# Designing a nanobody against a DinB-like protein

The target is a bacterial DinB-like domain-containing protein: MTQRQADEFLFRIDQLTVDHKPSFGKMNVHQMVCHCTDFFRMAKGTKKAKEYGVVNQDTIKSLAKAGKPTPTPKGFGQVEGDGTKPTDFEKDRGILKDSLLEFSKLPIDFDFAPHPYFGEMKYSAWTSLAAYHMNHHLEQFNV

The starting nanobody, numbered sequentially along its chain, is: QVQLQESGGGLVQAGGSLRLSCAASGNTSSIQVMGWYRQAPGKEREFVAAIFRDGATMYADSVKGRFTISRDNAKNTVYLQMNSLKPEDTAVYYCASELGEYWGQGTQVTVSS

Predicted structure:
């Protein structure tokens, strides 16, 4: 993830309000903020999925119906699952911004955790997936 | 807006190789990621491999080291080189873009023992 990409995402995150409504999916904006923060925790291995490898049929069907999302591993689901729960919107948005900024500064040889769905990935795959995931959810809330 | 067409499926003996192709047409400038999924009889559809516009790749653990995804940017085509094929690789292989927003019709791969 380039510094320019990170700065653009930080700006878009700042446009979020607690009243934003999704164009698709079941998450509210606060749940989406926590969900995106958990992505960065997953990448560093500070929050772990319960299942690795093949994604179950329900996750694949949700991908097909929504048309866009990276599958949510079990243990990270906001509507159903063990995703980090919303607390205070301004605080949780700040944590997301800090997590994104920290991720953007990780060295190229950082020892990433395995992705529960996609397996072991190197710096380039993690950064491309992170940019895709962040953009997907920001578009979900029209920012 | 995006149309995907697979080719290259067929029958192969265990230990053999196949190369799948997926050509994208339509609004291809919007495509950020292309990849492959597969569905064996009686099984759920599963992720196989993906490639991002910048060349980054992802592989399911079950195929890592045996399958290689690549992209020809000029042709808007992705390839899946499948080596050391096993009977467990028998499935319909689907090309997808944007992690499942658009799907091809599928191509059958059959690995005989």
């Amino acid at each position: 993830m380039t510094q320019r990409q990170a700065d653009e995402f930080l700006f878009r995150i700042d446009q979020l309000t607690v009243d934003h409504k999704p164009s698709f999916g079941k998450m509210n904006v606060h749940q989406m903020v926590c969900h995106c923060t958990d992505f960065f925790r997953m990448a560093k291995g500070t929050k772990k999925a319960k299942e690795y490898g093949v994604v179950n049929q329900d996750t694949i069907k949700s991908l097909a119906k929504a048309g866009k999302p990276t599958p949510t591993p079990k243990g990270f689901g906001q509507v159903e699952g063990d995703g980090t729960k919303p607390t205070d919107f301004e605080k949780d948005r700040g944590i997301l911004k800090d997590s994104l900024l920290e991720f953007s500064k990780l060295p190229i040889d950082f020892d990433f955790a395995p992705h529960p769905y996609f397996g072991e990935m190197k710096y380039s795959a993690w950064t491309s997936l992170a940019a895709y995931h962040m953009n997907h959810h920001l578009e979900q809330f029209n920012v | 807006q995006v149309q995907l067409q697979e080719s290259g499926g067929g029958l192969v003996q265990a230990g053999g190789s196949l190369r799948l192709s997926c050509a994208a047409s339509g609004n291809t400038s919007s495509i950020q990621v292309m990849g492959w999924y597969r569905q064996a009889p009686g099984k759920e559809r599963e992720f196989v491999a993906a490639i991002f516009r910048d060349g980054a790749t992802m592989y399911a653990d079950s195929v890592k080291g045996r399958f290689t995804i690549s992209r020809d940017n000029a042709k808007n085509t992705v390839y899946l080189q499948m080596n050391s094929l096993k009977p467990e690789d028998t499935a319909v292989y689907y090309c997808a873009s944007e992690l499942g927003e658009y799907w091809g019709q599928g191509t059958q791969v059959t690995v005989s023992s």

All structures here are computer models, and the effects on binding are predicted from them rather than measured.

## Leucine in place of Phe52, glutamine in place of Ala56

On a first look, these CDR2 mutations seem to hurt predicted binding. In the starting binder, Phe52 lies against the target's Ser128, Leu129 and Tyr132, and Ala56 against its Ser124. The candidate has no reliable modelled pose. Leucine gives up a flat ring and glutamine needs more room than alanine, so either could be responsible.

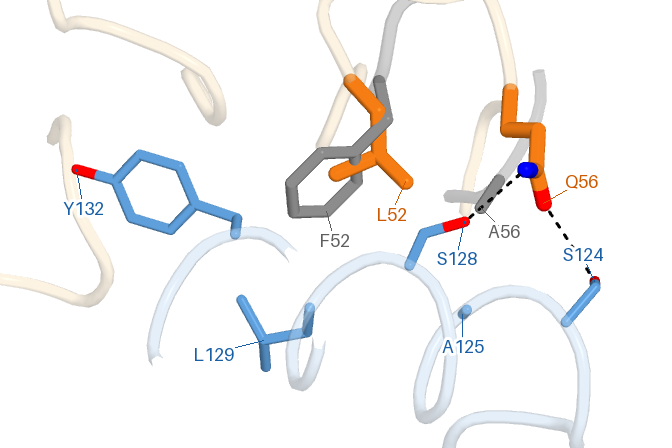
Leucine at 52 and glutamine at 56 near target Ser124, Ser128, Leu129 and Tyr132, with old side chains gray, new ones orange and target residues blue. Only one of the repeated predictions is pictured each time, with dashes for its possible hydrogen bonds; the text follows the consensus of the predictions, so the two can differ.

## Phenylalanine in place of Leu99

With this CDR3 mutation, predicted affinity rises greatly over the starting design. Leu99 packs only against the target's Tyr132. Phe99 also reaches Pro73, Phe118 and Leu129, and its backbone hydrogen-bonds to Thr70. The larger ring probably fills this hydrophobic patch more completely.

The pose shifts too. Binder Glu44, Arg45 and Met58 gain contacts with target Lys61, Ala64 and Ala125, respectively, while binder Glu98 loses a backbone hydrogen bond to Tyr132. Phe99 is carried forward.

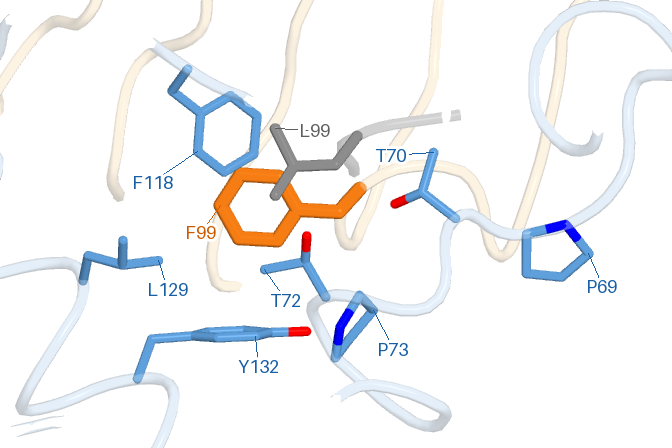
Phenylalanine in place of Leu99, with target Thr70, Pro73, Phe118, Leu129 and Tyr132.

## Methionine in place of Phe52, alanine in place of Thr57

Set against the best design so far, this candidate is predicted to bind much more weakly, and its placement is uncertain. Binder Thr57 only grazes the target's Ala125, whereas Phe52 covers Ser128, Leu129 and Tyr132. Trading that rigid ring for a flexible chain is the likelier cause, though the pair does not isolate it.

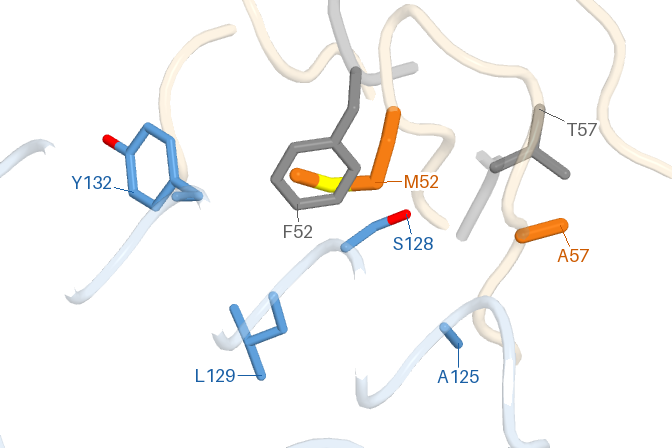
Methionine at 52 and alanine at 57, with target Ala125, Ser128, Leu129 and Tyr132.

## Alanine in place of Gly100

For predicted binding, this mutation is strongly detrimental. Binder Gly100 only brushes the target's Pro69 and Thr70, yet one added methyl group leaves no dependable pose. Such light contacts do not explain the loss. Glycine may allow a backbone shape or a close approach that neighboring Phe99 needs.

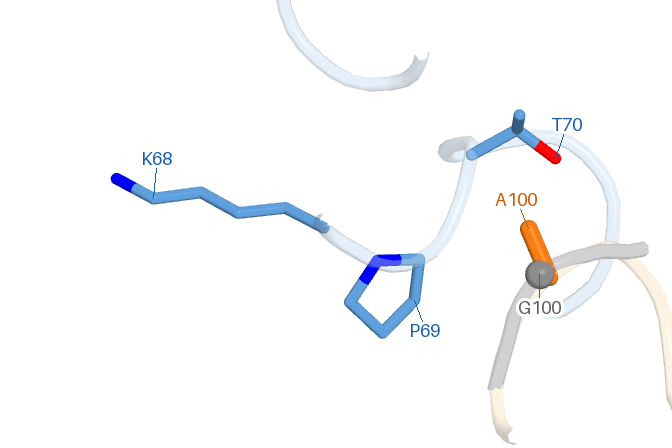
Alanine in place of Gly100, laid onto the earlier pose beside target Lys68, Pro69 and Thr70.

## Glycine in place of Glu98

The modelled interface is likely far worse than that of the best design so far. Binder Glu98 hydrogen-bonds to the target's Tyr132, and the glycine candidate finds no convincing position. Removing the side chain may both sacrifice that bond and loosen CDR3.

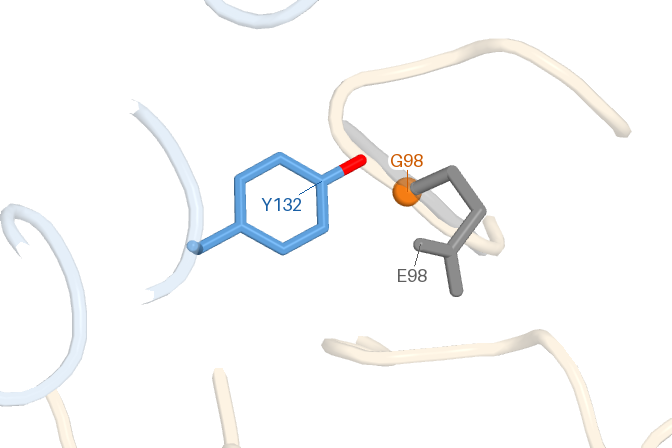
Glycine in place of Glu98, laid onto the earlier pose beside target Tyr132.

## Glutamine in place of Asp54, tyrosine in place of Met58

At a glance, this pair seems to hurt predicted binding badly, leaving the pose unresolved. In CDR2, Asp54 hydrogen-bonds to the target's Ser128, and Met58 nestles against Phe118, Met121 and Ala125. Glutamine changes the reach and charge of the first, while tyrosine may be too bulky for the second site. Their effects cannot be separated.

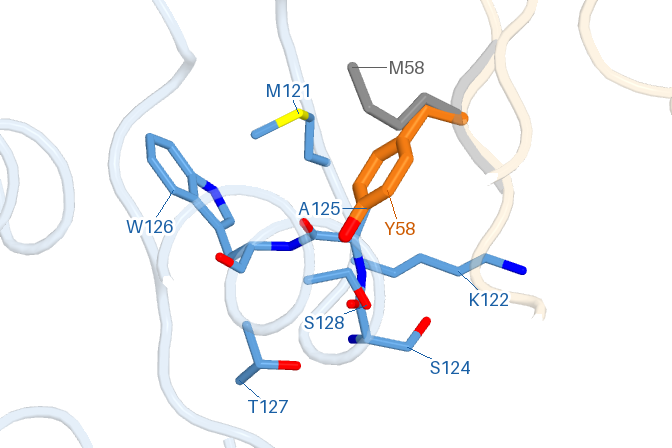
Tyrosine in place of Met58, laid onto the earlier pose near target Met121, Ser124, Ala125 and Ser128.

## Leucine in place of Phe99, glutamine in place of Glu101

Computed affinity falls far below that of the best design so far. Leu99 keeps the backbone hydrogen bond to the target's Thr70 and the packing with Phe118 and Tyr132, but loses Pro73 and Leu129. Binder Glu101 forms a salt bridge with target Lys74, which neutral glutamine replaces with glancing contacts at Gly67, Lys68 and Pro69.

The pose moves, and binder Glu44 and Arg45 lose their contacts with target Lys61 and Ala64. The result agrees with the earlier preference for Phe99, although the lost charge may contribute.

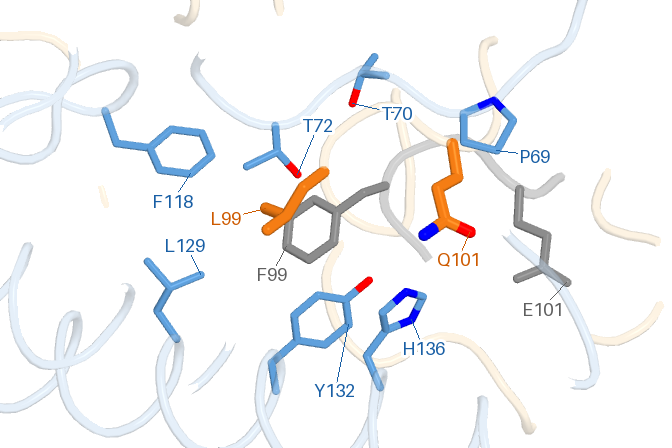
Leucine at 99 and glutamine at 101, with target Pro69, Thr70, Phe118, Leu129 and Tyr132.

## Tryptophan in place of Thr57, valine in place of Tyr59

Compared with the best design so far, this candidate is predicted to bind more tightly. Where binder Thr57 skims the target's Ala125, Trp57 rests against Lys122, whose long aliphatic stem suits a broad ring. Binder position 59 makes only faint contact with target Phe118 as either tyrosine or valine.

The new packing is a plausible source of the gain, but neither mutation is tested alone. The gain comes despite binder Glu44 parting from target Lys61 and Lys65, and binder Arg45 from Ala64. Both mutations are carried forward with Phe99.

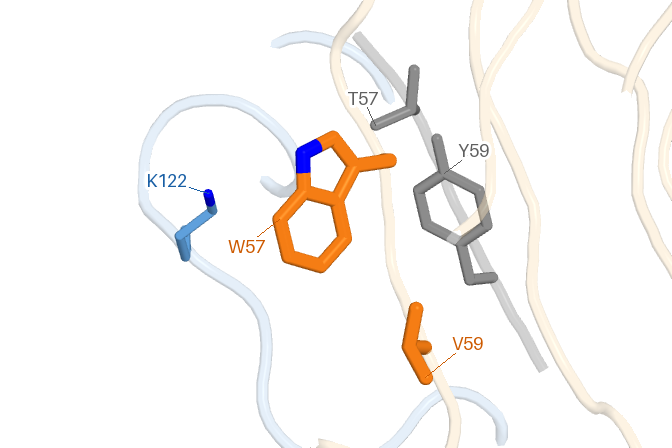
Tryptophan at 57 and valine at 59, with target Lys122.

## Alanine in place of Val33

As far as modelled binding goes, this CDR1 mutation is highly detrimental. Val33 presses against the target's Tyr132, while the shorter alanine makes no lasting contact. The binder's framework Tyr37 also loses its packing with target Tyr117, suggesting that valine helps seat the wider binding face.

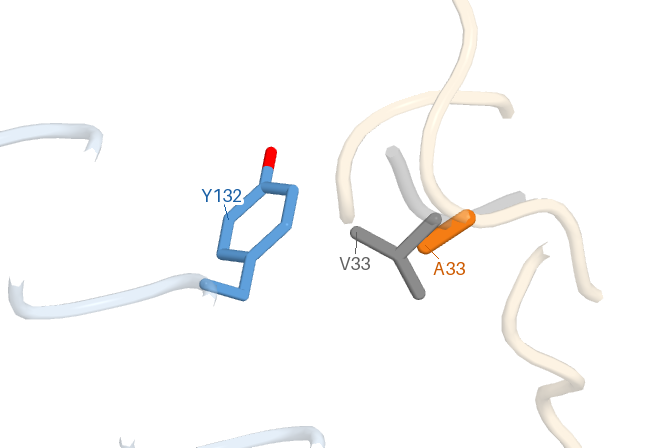
Alanine in place of Val33, with target Tyr132.

## Glutamine in place of Ala56, histidine in place of Gly100

The predicted interface is likely much poorer than that of the best design so far, and no trustworthy pose emerges. Binder Ala56 sits against target Ser124, while Gly100 now has no persistent target contact. Both mutations add bulk. Since even alanine is disfavored at 100, histidine may be enough to explain the loss, but glutamine could share the blame.

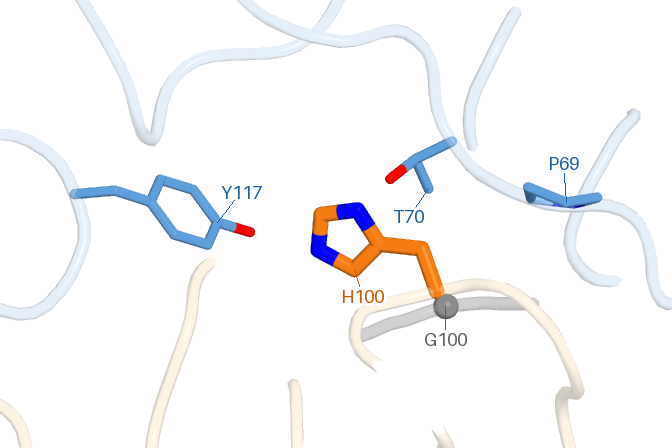
Histidine in place of Gly100, laid onto the earlier pose near target Pro69, Thr70 and Tyr117.

## Glutamate in place of Met58

A quick assessment suggests that this mutation severely hurts predicted binding. The binder's Met58 lies among the target's nonpolar Phe118, Met121 and Ala125, and with glutamate the model cannot place the binder securely. Burying a carboxylate there would probably cost its hydration without supplying a partner, and the nearby target Glu120 may add repulsion.

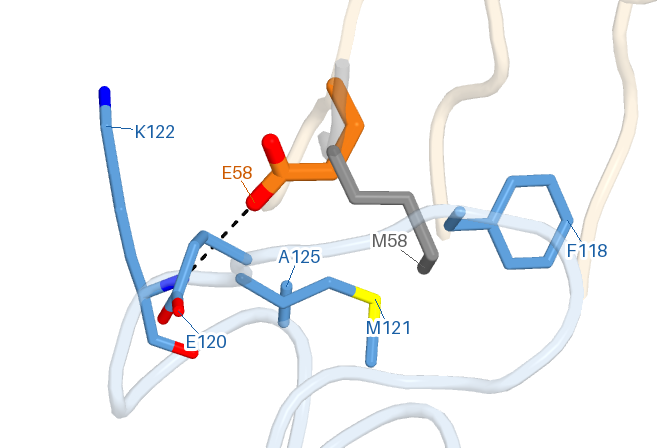
Glutamate in place of Met58, with target Phe118, Glu120, Met121, Lys122 and Ala125.

## Arginine in place of Phe52, tyrosine in place of Phe99

Predicted affinity drops sharply relative to the best design so far, with no settled pose. Both binder phenylalanines pack against the target's Leu129 and Tyr132, with Phe52 also touching Ser128 and Phe99 touching Phe118. Arginine brings a charge to this largely hydrophobic surface and tyrosine brings a hydroxyl, either of which could be hard to bury.

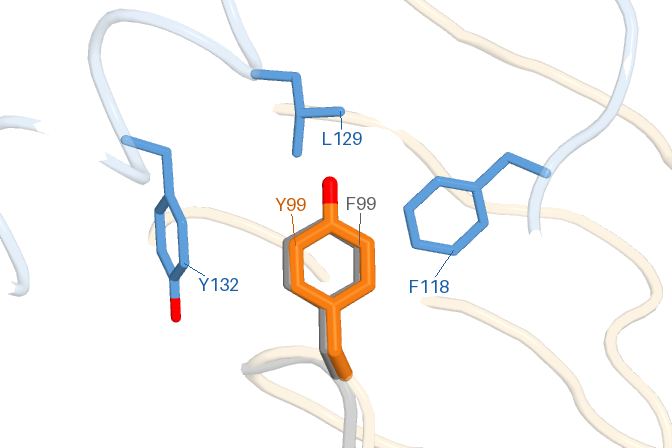
Tyrosine in place of Phe99, laid onto the earlier pose with target Phe118, Leu129 and Tyr132.

## Leucine in place of Met58

This candidate is expected to bind more weakly than the best design so far. Leu58 keeps methionine's contacts with the target's Phe118 and Ala125 but loses Met121. The pose shifts, and binder Tyr37 separates from target Tyr117. The penalty is milder than with glutamate, which suggests that the site wants a hydrophobic residue and suits methionine's longer, unbranched chain best.

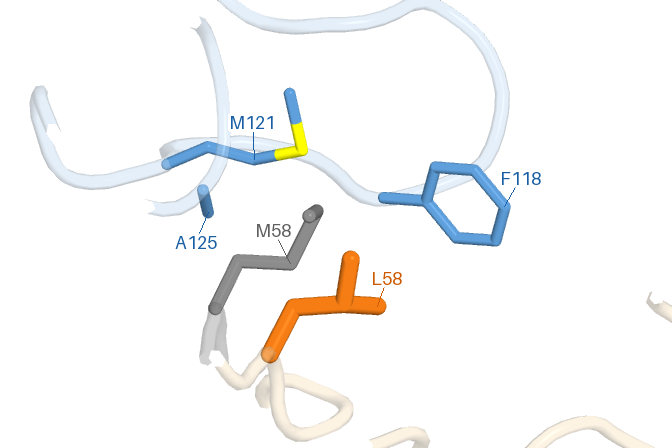
Leucine in place of Met58, with target Phe118, Met121 and Ala125.

## Valine in place of Ala56, tyrosine in place of Phe99

In terms of computed binding, this pair is very harmful and yields no credible pose. Branched valine may crowd the target's Ser124, where alanine fits. Tyrosine may push its hydroxyl into the patch formed by target Phe118, Leu129 and Tyr132. Both candidates containing Tyr99 fare poorly, but each carries another mutation, so its role remains uncertain.

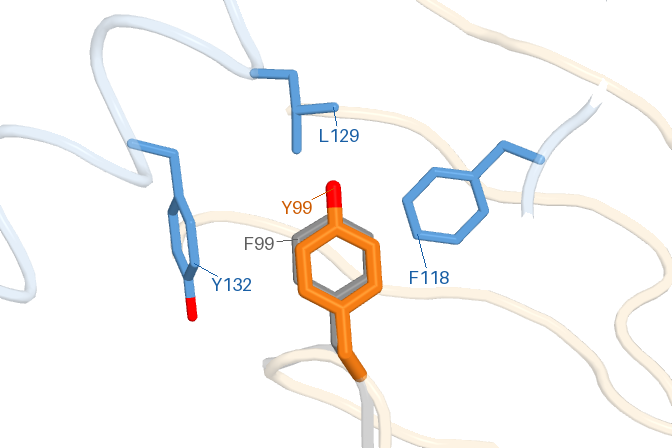
Tyrosine in place of Phe99, overlaid on the earlier pose beside target Phe118, Leu129 and Tyr132.

## Tryptophan in place of Phe52, leucine in place of Tyr102

The computed interface is likely far inferior to that of the best design so far, and the binder's position is again unclear. Tryptophan stays aromatic but may be too large for the space beside target Ser128, Leu129 and Tyr132. Binder Tyr102 makes no consistent target contact, though it could support CDR3, so either mutation may matter.

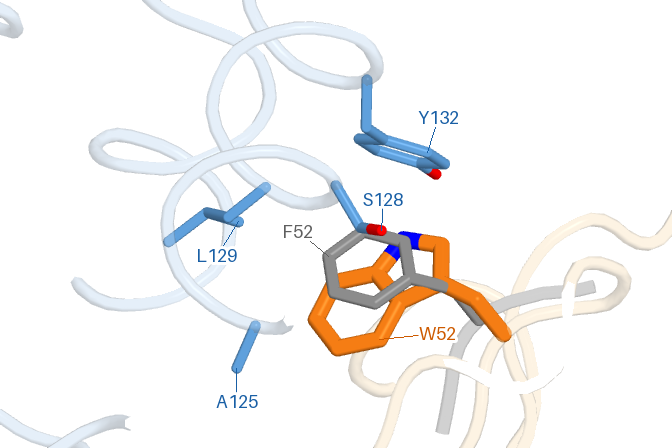
Tryptophan in place of Phe52, with target Ala125, Ser128, Leu129 and Tyr132.

## What this target wants from a binder

The best design overall carries Trp57, Val59 and Phe99. It has a confidently modelled interface and is predicted to bind far better than the starting nanobody.

Its sequence is: QVQLQESGGGLVQAGGSLRLSCAASGNTSSIQVMGWYRQAPGKEREFVAAIFRDGAWMVADSVKGRFTISRDNAKNTVYLQMNSLKPEDTAVYYCASEFGEYWGQGTQVTVSS

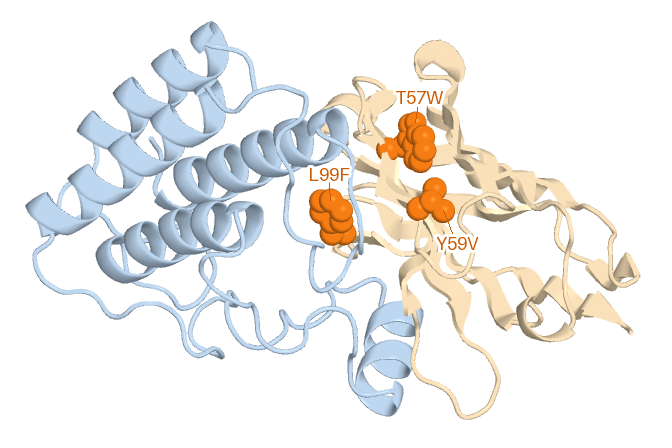
The final complex, with the target pale blue, the binder pale orange and the side chains changed at 57, 59 and 99 as orange spheres.

The predictions favor close hydrophobic packing around the target's Phe118, Leu129 and Tyr132. On the binder, that means phenylalanine at 99, valine at 33 against Tyr132, and methionine at 58 reaching Phe118, Met121 and Ala125. Phe52 also appears worth keeping, since every candidate replacing it fares worse, though always alongside a second mutation. Tryptophan at 57 against target Lys122 is favored in combination with Val59.

Around this core, binder Gln32 packs on target Tyr132, framework Tyr37 on Tyr117, and Phe47 on Tyr117 and Phe118. Hydrogen bonds join binder Glu98 to target Tyr132, Asp54 to Ser128, and Lys64 to the backbone of Glu120. Of these supporting positions, only 98 is mutated alone, and the predictions favor its glutamate over glycine.

The models argue against shrinking binder Val33 or Phe99, putting a negative charge or a branched chain at 58, and replacing Gly100, however little it touches. More tentatively, they discourage extra bulk at 56 and polar groups at 52 or 99.